# Side-chain substitutions in a minibinder against an FHA domain-containing protein

The target is an FHA domain-containing protein from Gammaproteobacteria.

Target sequence: MALLAQLVDDVVVSKFDLQPGRLSIGRHPDNDIMIDDISVSGHHAMIEVVPSEYLEGTLEFFIVDQGSKNGTFVNESPVRERERLVDGDVIRLAWNKFKLIDTGSSQFTSTAHVLQ

Starting binder sequence: SQNEMSEEEVEELYRAIRAVLRAQGIRQENFTLEKFRRFVRDVAETQSSPESIRARVIRIFASRIRQALQ

In silico complex, binder last:
Amino acid sequence: MALLAQLVDDVVVSKFDLQPGRLSIGRHPDNDIMIDDISVSGHHAMIEVVPSEYLEGTLEFFIVDQGSKNGTFVNESPVRERERLVDGDVIRLAWNKFKLIDTGSSQFTSTAHVLQ
Amino acid sequence: SQNEMSEEEVEELYRAIRAVLRAQGIRQENFTLEKFRRFVRDVAETQSSPESIRARVIRIFASRIRQALQ
Repeated sequence: MALLAQLVDDVVVSKFDLQPGRLSIGRHPDNDIMIDDISVSGHHAMIEVVPSEYLEGTLEFFIVDQGSKNGTFVNESPVRERERLVDGDVIRLAWNKFKLIDTGSSQFTSTAHVLQ
Repeated sequence: SQNEMSEEEVEELYRAIRAVLRAQGIRQENFTLEKFRRFVRDVAETQSSPESIRARVIRIFASRIRQALQ
């Protein structure tokens, strides 16, 4: 299963399971993932987890910036509105970093190499 | 323009992905070239990072294939 790993100095300090649907992230306690950091907007961003239209039984992940004050970034580039995520992406909300982890067998690594 | 894929490159990548799906025994009945073209356009239009579109598409499908094999 996929998870969002919270990073501090590149060390995983928290893990959040990603389930189908929408997961809100922000400073406000009503968010699914609350970040107690004033630099984070009350309703900062959202992770969307949806069934793939391309491979049955698989999931796709998106990050949606909800008009945040200090921005939402994927691999240090600013998200405009909505952006697709993939395993290994680093997501940053203001100064709070997370990593999308959606890994499986070593076959996945070989498959990526072959497609290159 | 360095991030763009030509129509020929898109079709070539589609065929390579289909070959991998077949080799792994993953059903590909609903994975058409037209759906793949729309997917590539969506990635190209929404991606913020300087990663090439081809590389990004490959990483996405490799991740989906990993999920399918679980």

All structures here are predicted, and the binding outcomes are computed from them rather than measured.

## Around target Y54 and R84

The first step is F39→E in binder helix 2, where the phenylalanine rests against target Y54 and R84. The prediction is a worse binder. The glutamate cannot be placed with confidence, so its contacts are unknown, but losing the aromatic packing is a plausible cause. The starting design remains the reference.

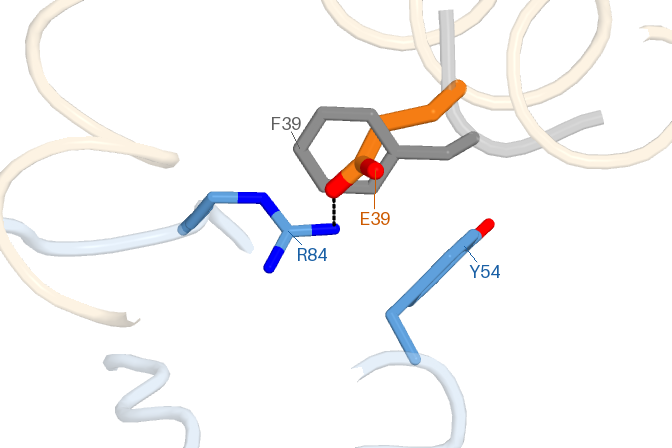
F39→E, with the old side chain in gray, the new one in orange, and target Y54 and R84 in blue. Throughout, dashed lines are the polar contacts of just the one model drawn; the text follows the consensus of the predictions, so the two can differ.

N30→L changes a binder loop residue that only grazes target E56. Against the reference, this variant wins on predicted affinity and is carried forward. The leucine lies against target Y54, while binder R64 trades its contacts with target L59 for a salt bridge to E60. Either change could contribute.

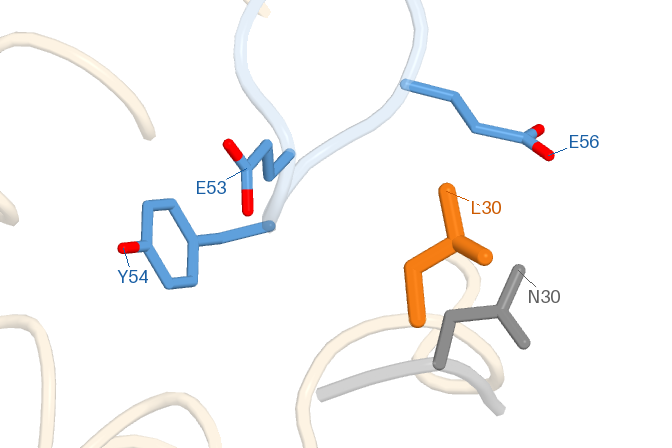
N30→L beside target E53, Y54 and E56.

R64→L, in binder helix 3, replaces an arginine that touches target Y54 and L55 and pairs with E60, close to the positive charge of target R84. The substitution greatly improves predicted affinity, making N30→L/R64→L the reference. Leucine keeps the Y54 and L55 contacts, and binder Q67 now meets target L59. A compact nonpolar group probably suits this patch and relieves charge repulsion.

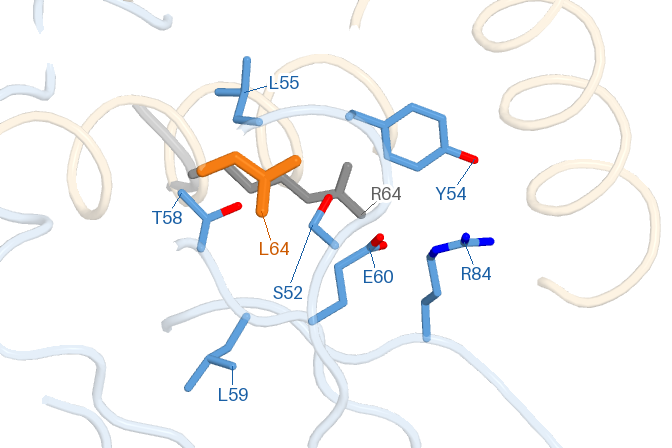
R64→L among target Y54, L55, L59, E60 and R84.

## The binder's helices and connecting loops

Q24→N shortens a binder helix 1 residue that has no stable contact with the target. It is a neutral substitution for predicted binding and is not kept. Asparagine makes no lasting contact either, which likely explains the tie.

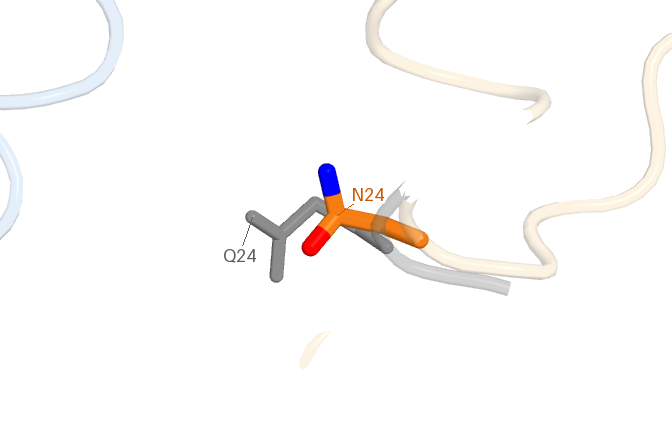
Q24→N, with no target residue near enough to be drawn.

R59→E reverses a charge in binder helix 3, where arginine lies on target V86, hydrogen-bonds to the D87 backbone and forms a salt bridge with D89. The variant is predicted to bind more loosely. Glutamate only brushes V86, and binder S48 loses its hold on target S77 and E83. This acidic patch appears to suit a side chain that can pair with D89.

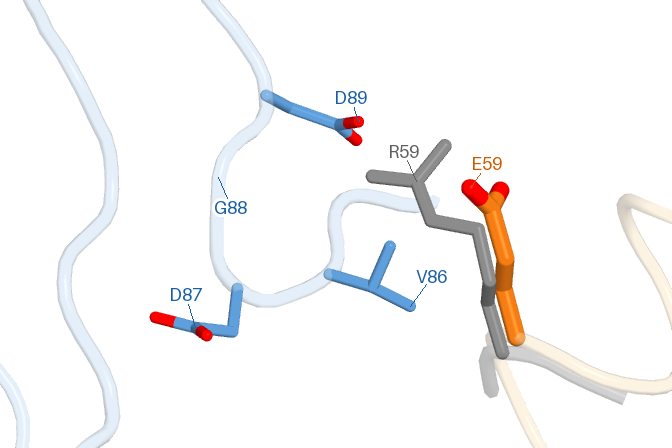
R59→E facing target V86, D87 and D89.

L64→W enlarges the binder leucine that sits against target Y54 and L55. Relative to the reference, modelled binding moves downward. Tryptophan keeps Y54 and reaches target T58, E60 and the L59 backbone, but gives up L55. Binder F61 loses target Y54, and binder Q67 shifts its packing from target L59 to D102. The large ring probably disturbs the local fit, outweighing a new salt bridge from binder R66 to target D87.

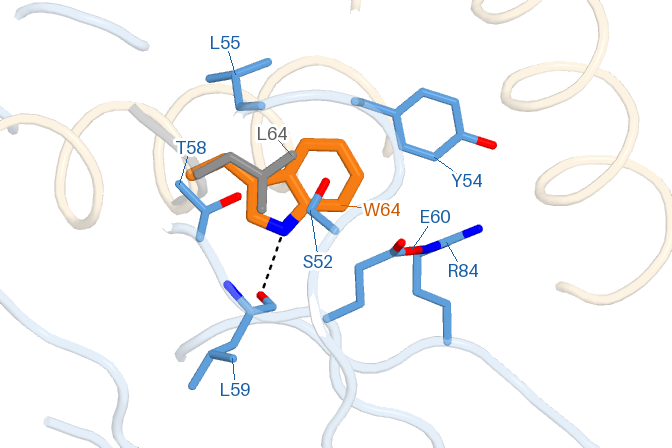
L64→W among target Y54, L55, T58, L59 and E60.

F31→V trims a binder loop residue whose ring contacts target Y54. The result is a worse predicted binder. Valine still touches Y54, and binder I26 and F61 gain target L55. However, the salt bridge from binder D42 to target R84 disappears, as does packing against target E56 and S77. The smaller residue may let the binder settle differently.

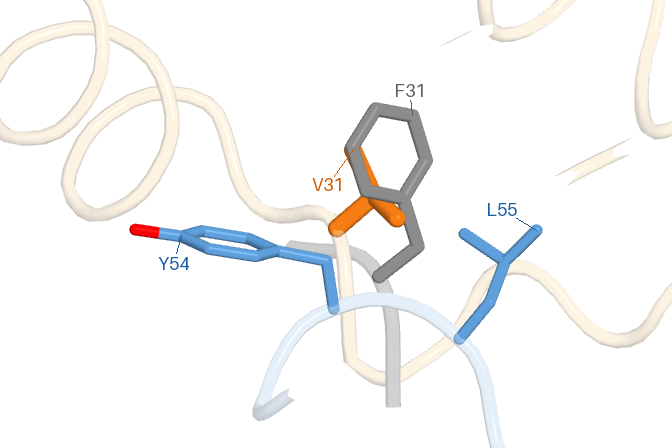
F31→V next to target Y54 and L55.

R66→K alters a binder helix 3 residue that leans on target F108. The variant ties with the reference on predicted affinity and is not adopted. Lysine retains F108, adds target G104 and S105, and hydrogen-bonds to the D102 backbone. Either long, basic side chain seems adequate here.

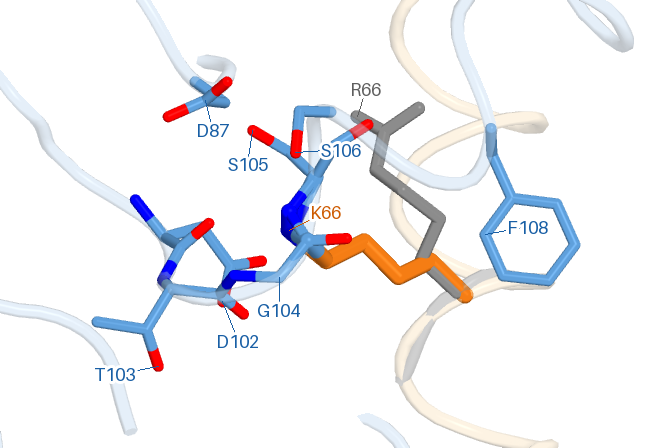
R66→K near target D102, G104, S105 and F108.

A62→L adds bulk in binder helix 3, where alanine hardly reaches target T111 and A112. This leaves computed affinity about as it is, and alanine stays. Leucine fits against both residues and target L115, while binder V20 gains target T111 and binder I65 gains target F108. The contacts do not explain why this extra packing brings no benefit.

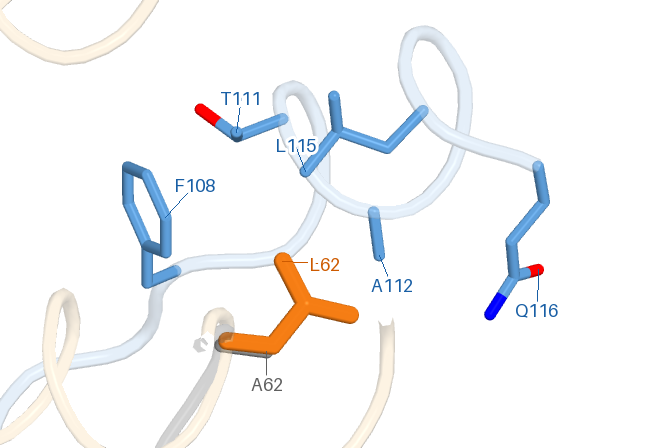
A62→L beside target F108, T111, A112 and L115.

L30→Q revisits the binder loop leucine, which now contacts target Y54 and E56. The substitution is neutral for predicted binding, and leucine is retained. Glutamine merely skims target E53. Packing from this position therefore seems dispensable in the present reference, and the earlier gain cannot be assigned simply to hydrophobicity.

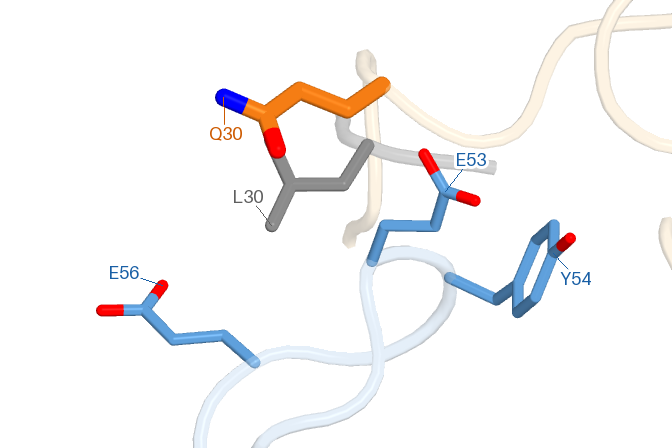
L30→Q beside target E53, Y54 and E56.

R59→K keeps the positive charge of the binder arginine that engages target V86, D87 and D89. The variant is expected to bind more loosely than the reference. Lysine preserves the V86 contact and the bond to the D87 backbone, but not the D89 salt bridge, and binder S48 again parts from target S77 and E83. Charge alone appears insufficient, and arginine's reach and forked tip probably matter.

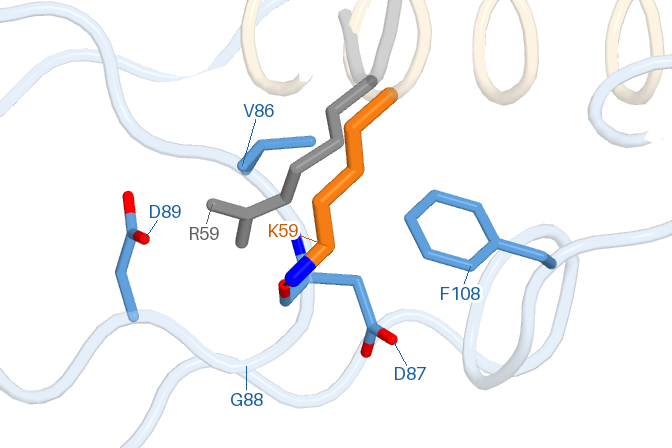
R59→K facing target V86, D87 and D89.

## The target's C-terminal helix and the loop at S77

I17→S places a small polar residue in binder helix 1, where isoleucine nestles against target L115. Modelled binding moves sharply downward. Serine scarcely reaches L115, and binder S48 loses target S77 and E83, although binder T46 picks up E83. The isoleucine likely serves as a hydrophobic anchor and may also support the binder's fold.

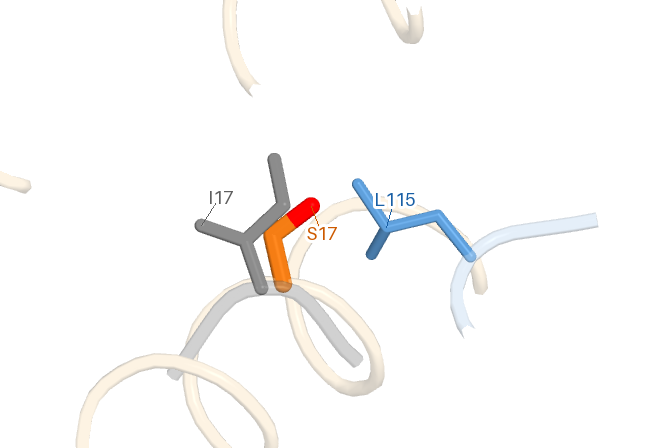
I17→S opposite target L115.

S49→E adds a negative charge at a binder loop position in faint contact with target V74, S77 and E83. It gives a worse binder in the prediction. Glutamate touches and hydrogen-bonds to target N75 but lies near the acidic E83 and D89. Repulsion from these target residues probably outweighs the new bond.

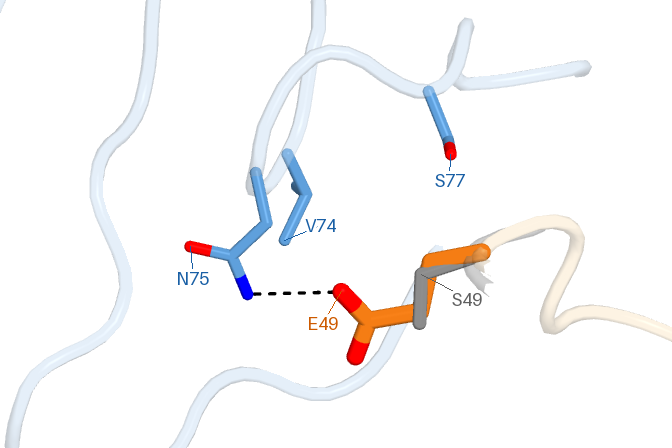
S49→E near target V74, N75 and S77.

R54→K replaces a binder helix 3 arginine that donates a hydrogen bond to the backbone of target L115. On predicted affinity, the variant ties with the reference, which stands. Lysine finds no steady partner, binder I58 loses target Q116, and binder I60 loses target R84. These contacts seem to contribute little.

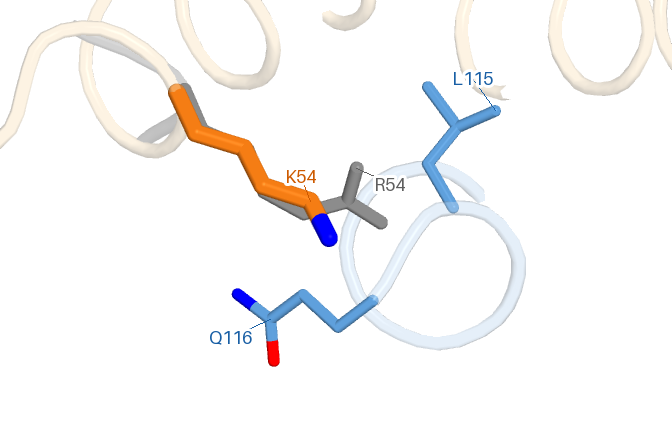
R54→K near target L115 and Q116.

F61→V removes a ring in binder helix 3 that rests on target Y54. Predicted affinity is essentially unchanged, and the substitution is not carried forward. Valine only grazes target L115, which binder V20 no longer contacts. Other binder residues around Y54 may make this ring redundant.

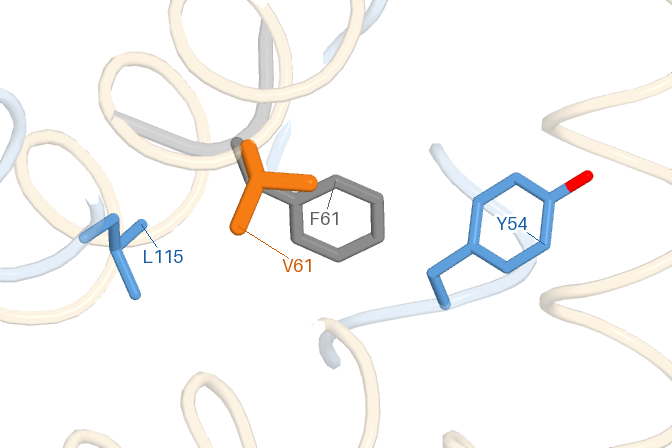
F61→V with target Y54 and L115.

A62→R puts a long, charged side chain in place of the binder alanine that lightly touches target T111 and A112. It proves neutral for computed binding, so the reference holds. Arginine makes only glancing contact with target L115 and Q116. Together with the leucine result, this suggests a tolerant position.

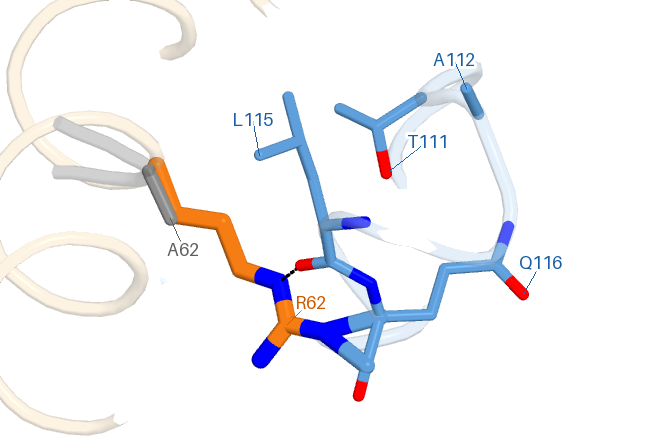
A62→R beside target T111, A112, L115 and Q116.

## The interface as a whole

The best design overall is N30→L/R64→L. It is predicted to bind far better than the starting design, and its interface is modelled with confidence.

Final binder sequence: SQNEMSEEEVEELYRAIRAVLRAQGIRQELFTLEKFRRFVRDVAETQSSPESIRARVIRIFASLIRQALQ

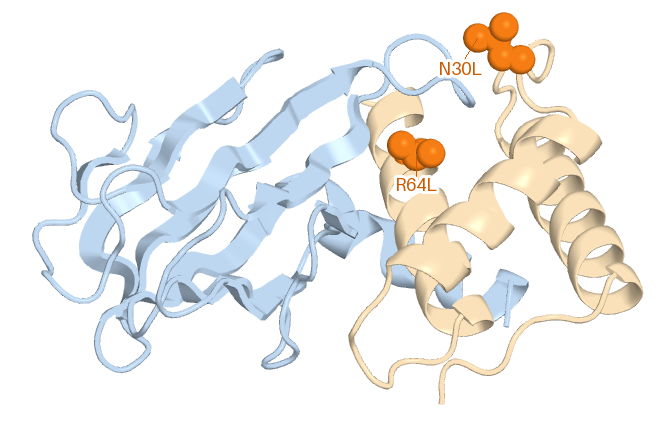
The final complex, with the target in pale blue, the binder in pale orange and the N30→L/R64→L side chains as orange spheres.

The predictions favor nonpolar cover over two parts of the target. Around target Y54 and L55, they prefer leucine at binder position 64 to arginine or tryptophan, and phenylalanine at 31 and 39 to the replacements tried. Position 30 accepts leucine or glutamine. At target L115, they favor a hydrophobic residue such as isoleucine at binder position 17.

On the polar side, they favor arginine at binder position 59, paired with target D89. The salt bridge from binder D42 to target R84 and the contacts of binder S48 with target S77 and E83 also look worth preserving, since their loss accompanies weaker predicted binding, though neither position is tested directly. Binder positions 24, 54, 61, 62 and 66 tolerate the substitutions tried without gaining from them.

The predictions disfavor acidic residues near target E83 and D89, a positive charge beside target R84, and shrinking the side chains at binder positions 17 and 31. Added contacts alone do not reliably improve predicted binding, and matching size and charge to each patch appears to matter more.